User: The target is a bacterial Cupin 2 conserved barrel domain protein.

Target sequence: MSDSTIIKIDSHHSPKGNDGEKYLASGKNVSMRLWENEQPSDDKEPVSRPYETVGYVISGRAELHSEGQVVVLEPGNSWVVPKGAAHTYKILEGFTAVEATTPPAQVHGREDKQV

Starting nanobody, numbered sequentially along the chain: QVQLVESGGGLVQAGGTLKLSCAASGSLSDDTEYAWYRQAPGKQRELVASIYIGIPPEYADSVKGRFTISKDNAENTLYLRMNSLKPEDTAVYYCKAVNLGGIRGAPYWGQGTQVTVSS

Computed backbone of the complex, before any changes:
């Protein structure tokens, strides 16, 4: 029987990462994070993440540069970054978006640990 | 702010063993990828090994089976155990950490530690 406990996370009280990102709800197979009011900046080297990410834009504008392609992300848009794809975001206007990852990106490494 | 400090480098004979350490000061989330890079004189910096919680570590082909990356979460320290060292392993070894939770993924780098393998 899987765990059916309802979990609610309030972003005002969620843990923060080093760059201010907020870690939202996290289940066994998926987790969510919030990028809040990210300011425009120059692009940096592409990054590859060891999880698949889907995102949804709440406000602002950004370019997603991935594998030689560029798309503009605006409010109401959603996107996918496949696991391992090299990508970067160029923020054009203060950018707020939620992102979900699988496997989970949050502090939870206990489920993959060995004794 | 996060600082990374490498130690454990030195001079060793071919076939020898070294263990490099990278102590992280400051707090890094579990959504952080850690890696060792190296740079030999006149060459570009290259990935040696990387580790991210929940997936098997990755290694450069040139070090597979000889090097082992690991992380001690209690001590917030990244390690690289190097066995069967060869002269071509001579390089400055750098510790890298990337907060993958942040939109930019900007890396933190250590100062480097010299490894010299004599024939």
């Amino acid at each position: 029987m899987s765990d059916s406990t309802i979990i609610k996370i309030d972003s005002h009280h969620s843990p923060k990462g080093n760059d201010g990102e907020k870690y939202l709800a996290s289940g066994k197979n998926v987790s969510m994070r919030l990028w809040e009011n990210e300011q425009p900046s120059d692009d940096k080297e592409p990054v590859s993440r060891p999880y698949e990410t889907v995102g949804y834009v709440i406000s602002g504008r950004a370019e997603l540069h991935s594998e030689g392609q560029v798309v503009v992300l605006e409010p109401g848009n959603s996107w996918v970054v496949p696991k391992g794809a090299a990508h970067t975001y160029k923020i054009l206007e203060g950018f707020t978006a939620v992102e979900a990852t699988t496997p989970p990106a949050q502090v939870h490494g206990r489920e993959d640990k060995q004794v | 702010q996060v600082q990374l400090v490498e130690s454990g480098g030195g001079l060793v004979q071919a076939g020898g063993t070294l263990k490099l350490s990278c102590a992280a000061s400051g707090s890094l989330s579990d959504d952080t990828e850690y890696a060792w890079y190296r740079q030999a004189p006149g060459k570009q910096r290259e990935l040696v090994a990387s580790i991210y919680i929940g997936i098997p570590p990755e290694y450069a082909d040139s070090v597979k089976g000889r090097f082992t990356i690991s992380k001690d979460n209690a001590e917030n320290t990244l390690y690289l155990r190097m066995n069967s060292l060869k002269p071509e392993d001579t390089a400055v070894y750098y510790c890298k950490a990337v907060n993958l939770g942040g939109i930019r993924g900007a890396p933190y780098w250590g100062q480097g530690t010299q490894v010299t393998v004599s024939s």

Expert: Every structure and outcome here is a computed prediction, and none has been measured in an experiment.

User: What does L to R at position 100, in the binder's CDR3, do?

Expert: It is expected to hurt badly. L100 lies against target R49 and P50, while its backbone hydrogen-bonds to target R33, R49 and Y51. With arginine, the complex cannot be modelled reliably. A long, positive side chain may be hard to fit so close to the target's own arginines.

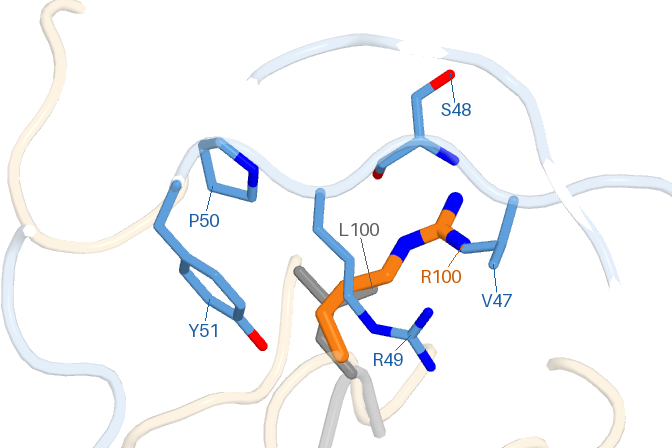
L to R at binder position 100, overlaid on the earlier pose near target R49, P50 and Y51, with the old side chain gray, the new one orange and target residues blue. Each close-up shows one of several predicted models, with close polar atoms joined by dashes; only those that persist from model to model count as bonds in the text.

User: How about P to I at position 107, also in CDR3?

Expert: The modelled interaction gets stronger. The proline has no consistent contact, whereas isoleucine rests against target E45 and V47, and binder V98 now meets V47 too. This added nonpolar contact probably outweighs what is lost in CDR1, where binder S27 gives up a backbone hydrogen bond to target N18 and binder D31 lets go of target Y51. I107 is carried forward.

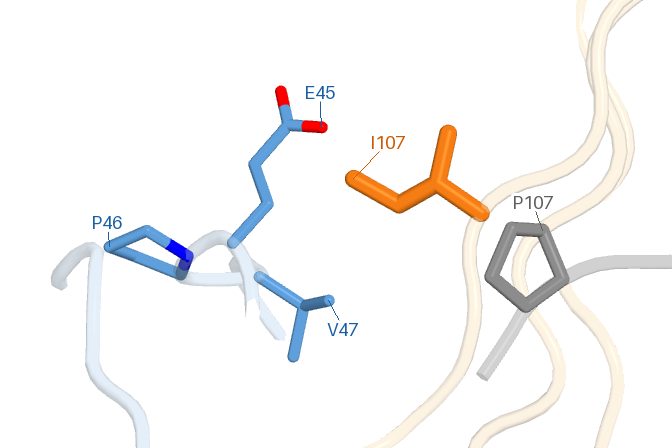
P to I at binder position 107, with target E45, P46 and V47.

User: Next is D to E at position 31, in CDR1.

Expert: That scores far below the best design so far. Binder D31 forms a salt bridge with target R33, and the glutamate variant has no dependable placement on the target. Since the charge is unchanged, the site seems sensitive to length: an extra methylene may put the carboxylate out of position.

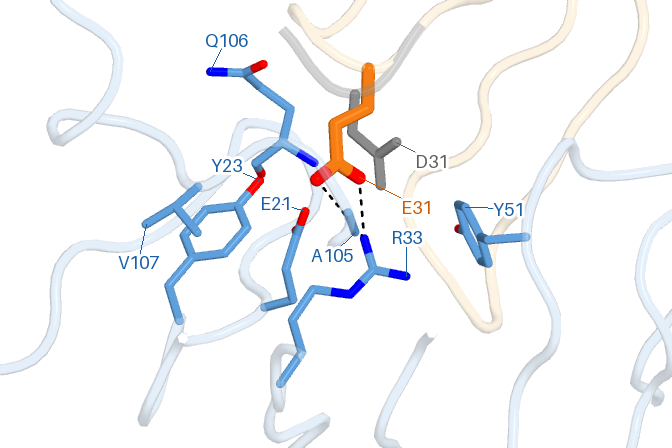
D to E at binder position 31, with target Y23, R33 and Y51.

User: And G to D at position 101, in CDR3?

Expert: The variant is predicted to bind much more weakly, and its binding geometry is uncertain. Binder G101 only grazes target D19, E21, Y23, R33 and W35. Aspartate plausibly crowds this spot and brings negative charge near the target's acids, so light contact need not mean spare room.

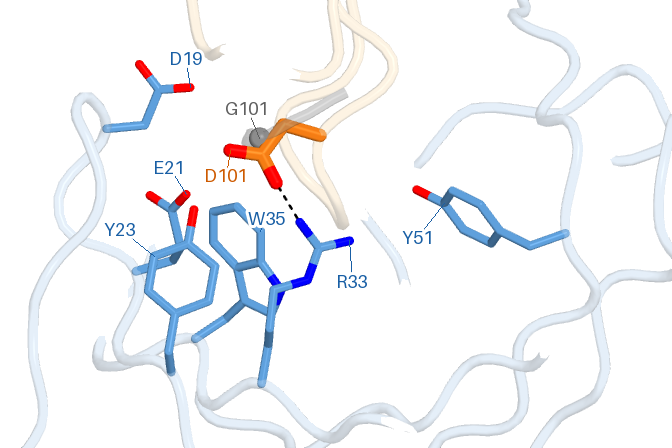
G to D at binder position 101, with target D19, E21, R33 and W35.

User: What about S to F at position 29 together with L to Y at position 100?

Expert: The pair is predicted to be very harmful. Beforehand, binder S29 in CDR1 brushes target N18, and L100 sits against target R49 and P50. Afterwards there is no trustworthy complex to inspect. Either aromatic ring could be too bulky, and this step cannot separate their effects.

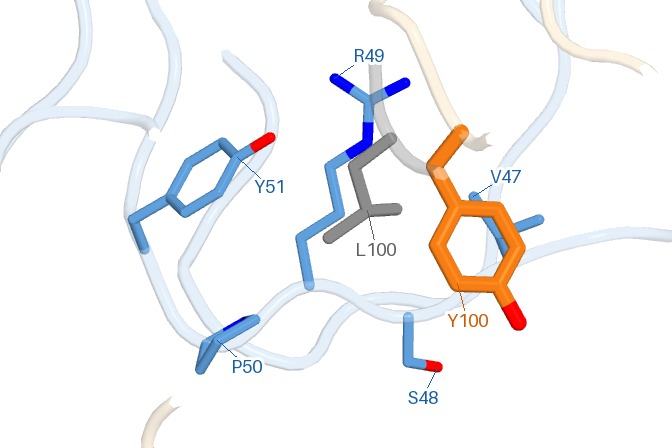
L to Y at binder position 100, with target V47, R49, P50 and Y51.

User: What happens with D to S at position 30, in CDR1?

Expert: It scores about level with the best design so far. The aspartate leans on target H108, while serine just skims target Q106. Elsewhere, binder D31 regains its hydrogen bond to target Y51 and binder L100 meets target V47, with no net benefit. The acid at 30 looks dispensable, but the mutation is not kept.

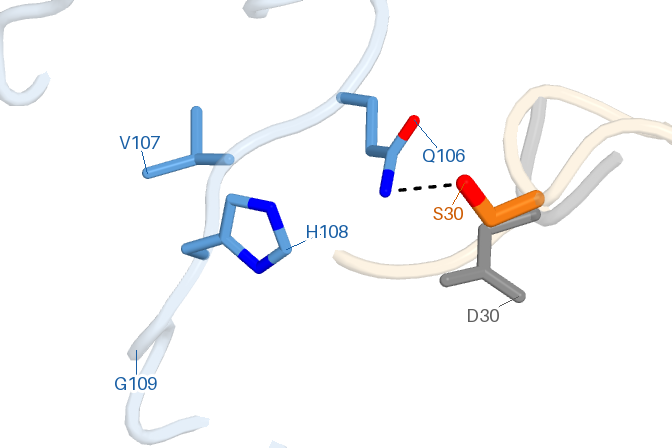
D to S at binder position 30, with target Q106, V107 and H108.

User: And S to T at position 29?

Expert: Predicted binding is weaker, so the serine stays. Threonine turns a glancing contact with target N18 into a fuller one, which does not explain the decline. Its branched side chain might suit the local shape of CDR1 less well.

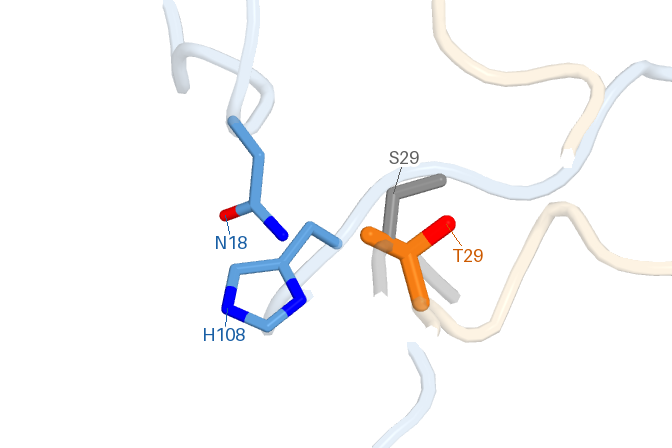
S to T at binder position 29, with target N18 and H108.

User: Back in CDR3, what does R to E at position 104 do?

Expert: This mutation is expected to hurt. Binder R104 hydrogen-bonds to target S41 and the backbone of D42, and lies along target K44 and Y89. Glutamate keeps S41 and K44 but loses D42 and Y89. Binder I107 also leaves target E45, although binder D31 picks up target Q106. An acid beside a lysine looks attractive, yet apparently does not repay the lost contacts.

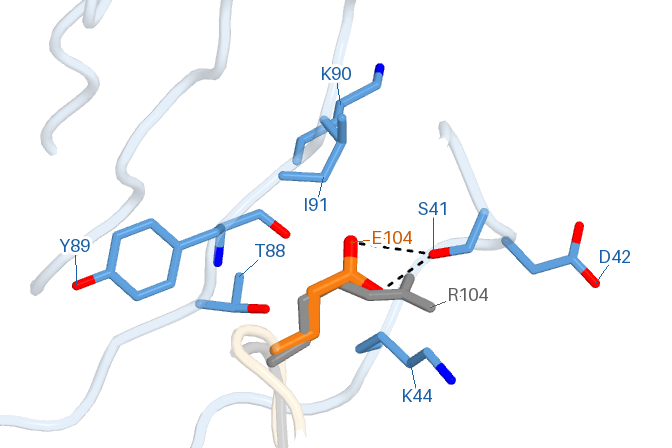
R to E at binder position 104, with target S41, D42, K44 and Y89.

User: And R to N at position 104?

Expert: Asparagine is predicted to bind more tightly. It gives up the hydrogen bonds to target S41 and D42, but nestles against target K44, T88 and Y89 and hydrogen-bonds to the Y89 backbone. Binder D31 also gains contact with target Q106. A short, neutral amide seems to fit this target strand better than either long, charged side chain. N104 joins I107 in the best design so far.

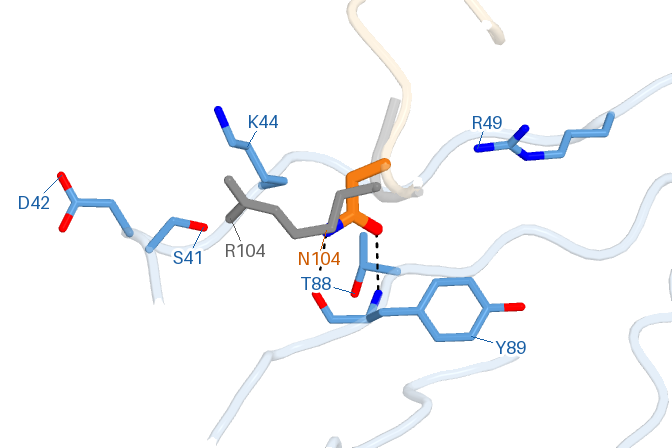
R to N at binder position 104, with target K44, T88 and Y89.

User: What about I to V at position 53, in CDR2?

Expert: It is predicted to be harmless, with no gain, and is not kept. Isoleucine touches target Q106, and the smaller valine touches neighbouring V107 instead. One modest contact with this target loop appears as good as the other.

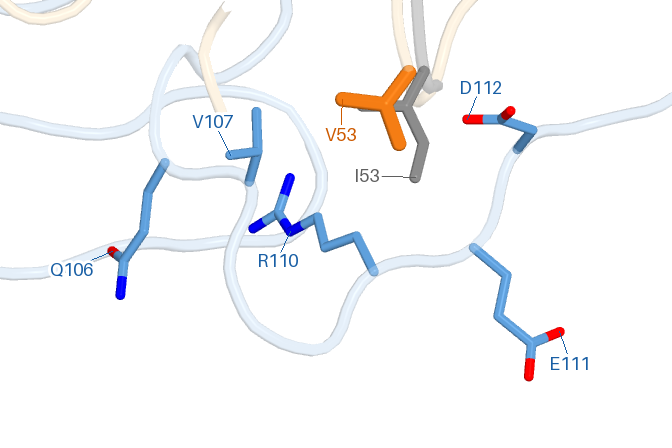
I to V at binder position 53, with target Q106 and V107.

User: Suppose E to D at position 58 comes with L to V at position 100.

Expert: The modelled interaction gets weaker. Position 58 in CDR2 merely loses a faint contact with target K83. Valine at 100 meets target W35, but lacks leucine's contacts with target R49 and P50 and its backbone hydrogen bonds to R33 and R49. Binder N99 loses its hydrogen bond to target D19, and the backbones of binder G102 and I103 release R49, with I103 bonding to target E38 instead. This rearrangement of CDR3 points to the valine, though neither mutation is tested alone.

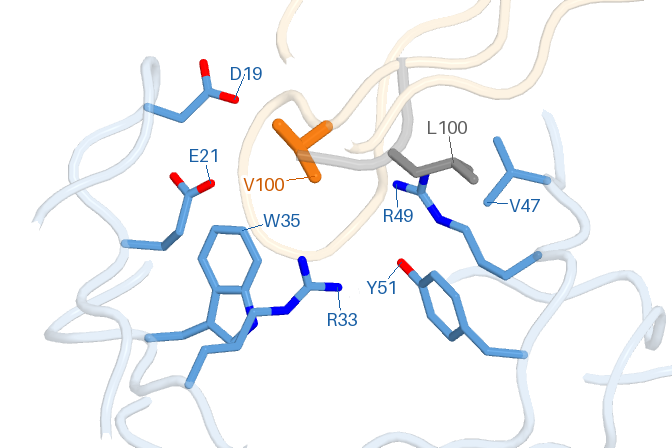
L to V at binder position 100, with target R33, W35, R49 and Y51.

User: How do Y to F at position 52 and N to T at position 104 fare together?

Expert: They score far below the best design so far, with no credible binding arrangement. Binder Y52 in CDR2 lies against target P50, Y51 and Q106 and hydrogen-bonds to the Q106 backbone, while N104 bonds to the backbone of target Y89. Phenylalanine lacks the hydroxyl and threonine lacks the amide, so both bonds are at risk. Either loss could be responsible.

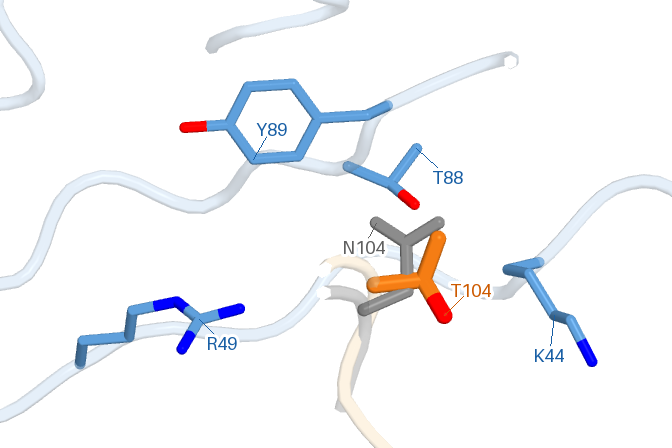
N to T at binder position 104, with target K44, T88 and Y89.

User: What about D to G at position 30 with I to V at position 53?

Expert: Predicted binding is essentially unchanged. The aspartate lightly touches target Q106 and V107, and glycine still skims Q106. Valine this time keeps isoleucine's contact with Q106, while binder N104 slips away from target T88. Both mutated sites seem to tolerate smaller residues, but the pair is not kept.

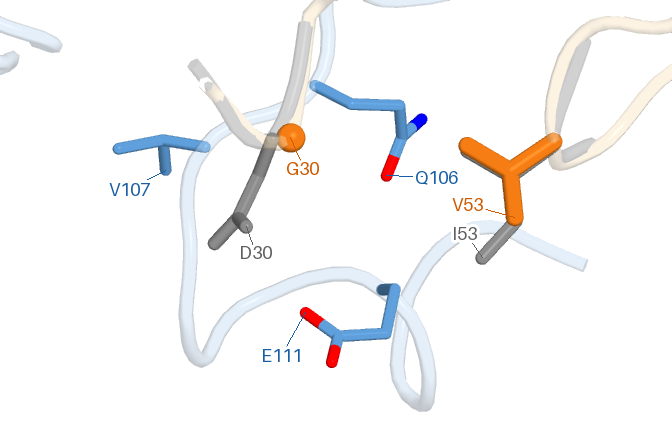
D to G at binder position 30 and I to V at 53, with target Q106 and V107.

User: And D to G at position 30 alone?

Expert: It makes no real difference to the prediction either, and is set aside. Glycine grazes target Q106 and H108 in place of Q106 and V107, and binder N104 again loses target T88. Removing the whole side chain at no cost suggests that D30 contributes little.

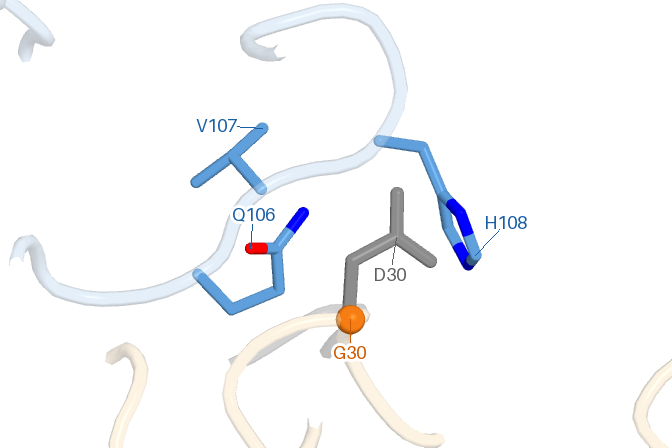
D to G at binder position 30, with target Q106, V107 and H108.

User: What does V to T at position 98, in CDR3, do?

Expert: The modelled interaction holds steady. Threonine has nearly the shape of valine and keeps the contact with target V47, so shape may matter more here than being wholly nonpolar. V98 remains.

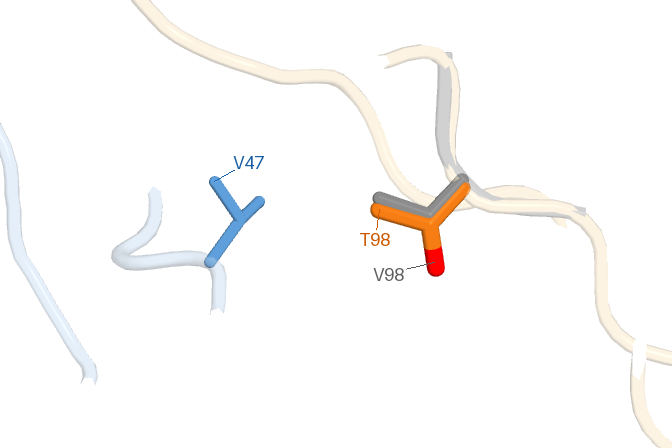
V to T at binder position 98, with target V47.

User: Next are D to Y at position 30 and A to I at position 106.

Expert: Together they are predicted to be helpful, though the contacts do not show why. Tyrosine only brushes target Q106 and V107, as aspartate does. In CDR3, alanine's faint touch on target V47 gives way to an isoleucine with no regular partner. Binder D31 also loses target Q106, and binder N104 no longer rests against target T88. Neither mutation can be credited separately, and both are carried forward.

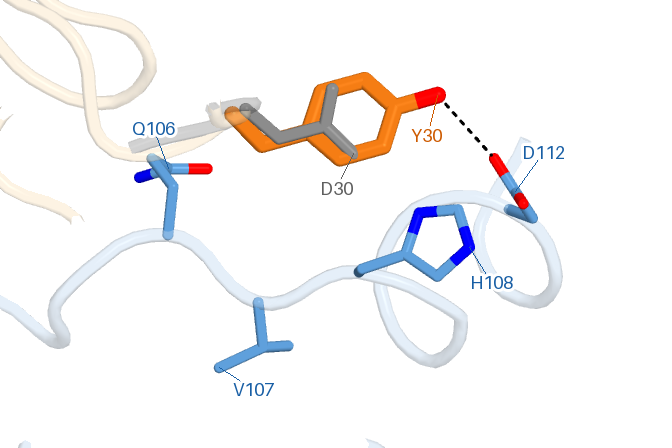
D to Y at binder position 30, with target Q106, V107 and H108.

User: How about I to L at position 55, in CDR2?

Expert: It scores about the same as the best design so far, so I55 stays. Isoleucine spans target P50 and P103, while leucine holds only P103. Either hydrophobic side chain seems adequate against this proline surface.

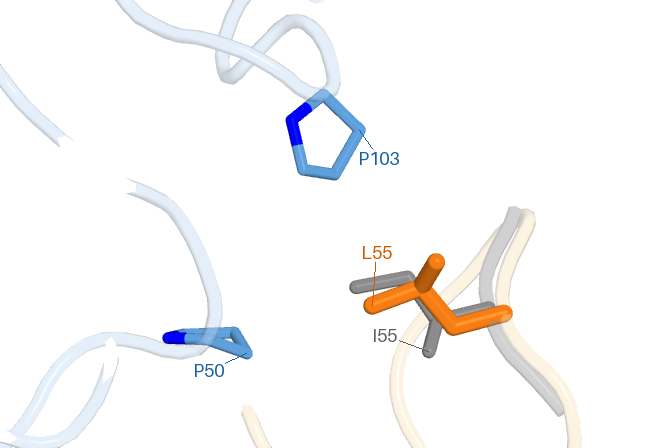
I to L at binder position 55, with target P50 and P103.

User: And S to R at position 27 with Y to E at position 52?

Expert: This variant is predicted to bind far more weakly, and no convincing complex emerges. Binder S27 in CDR1 hydrogen-bonds to target N18, which a much longer arginine may not reproduce. Glutamate removes the ring that lies against target P50, Y51 and Q106. Both variants that replace Y52 fare very poorly, which hints at its importance, but each carries another mutation.

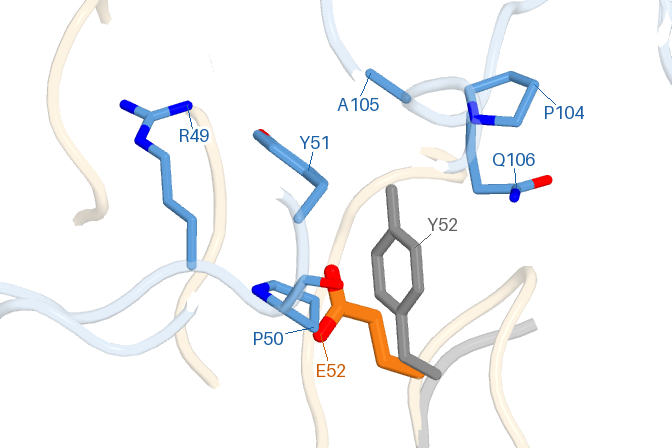
Y to E at binder position 52, overlaid on the earlier pose, with target P50, Y51 and Q106.

User: What about I to P at position 53?

Expert: It is expected neither to help nor to hurt, and is not kept. Proline retains isoleucine's contact with target Q106 and adds a backbone hydrogen bond to it, without a detectable benefit. As with valine, the position appears forgiving.

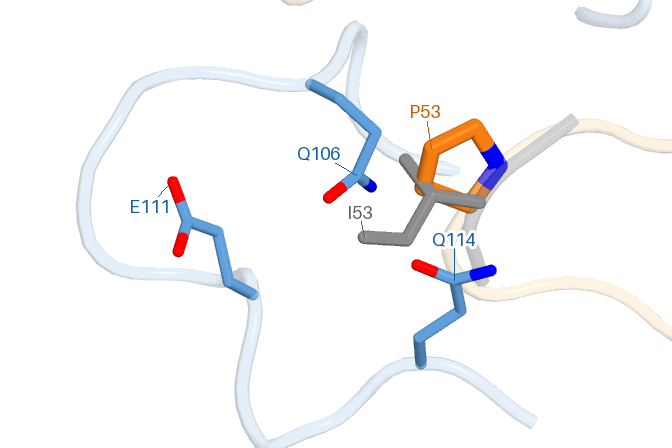
I to P at binder position 53, with target Q106, E111 and Q114.

User: Which design comes out best overall?

Expert: It is the one with D to Y at position 30, R to N at 104, A to I at 106 and P to I at 107. It scores far above the starting nanobody, and its predicted interface is moderately confident.

Its sequence is: QVQLVESGGGLVQAGGTLKLSCAASGSLSYDTEYAWYRQAPGKQRELVASIYIGIPPEYADSVKGRFTISKDNAENTLYLRMNSLKPEDTAVYYCKAVNLGGINGIIYWGQGTQVTVSS

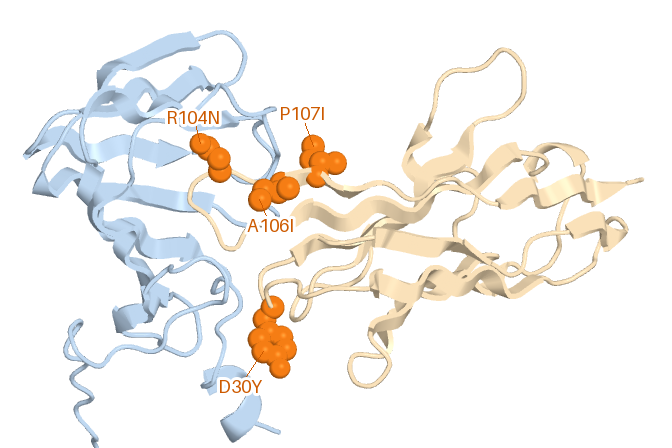
The whole final complex, with the target pale blue, the binder pale orange and side chains that differ from the start as orange spheres.

User: So what does this target want from a binder?

Expert: The predictions favor a CDR3 whose backbone hydrogen-bonds to target R33 and R49, with leucine at 100 and glycine at 101. They favor a short amide at 104 for target T88 and Y89, and a hydrophobic side chain at 107 against target E45 and V47. Binder N99 bonds to target D19, and binder I103 sits among target W35, E38, Y89 and F95, though neither is varied.

Outside CDR3, they favor aspartate at 31 for target R33, serine at 29, and probably tyrosine at 52 against target P50, Y51 and Q106. Binder positions 30, 53, 55 and 98 tolerate the replacements tried, and Y30 with I106 is favored as a pair, for unclear reasons.

The mutations to avoid, by these predictions, are arginine at 100, aspartate at 101, glutamate at 31 or 104, and threonine at 29. Replacing Y52, or putting tyrosine or valine at 100, also looks risky, although that evidence comes only from paired mutations.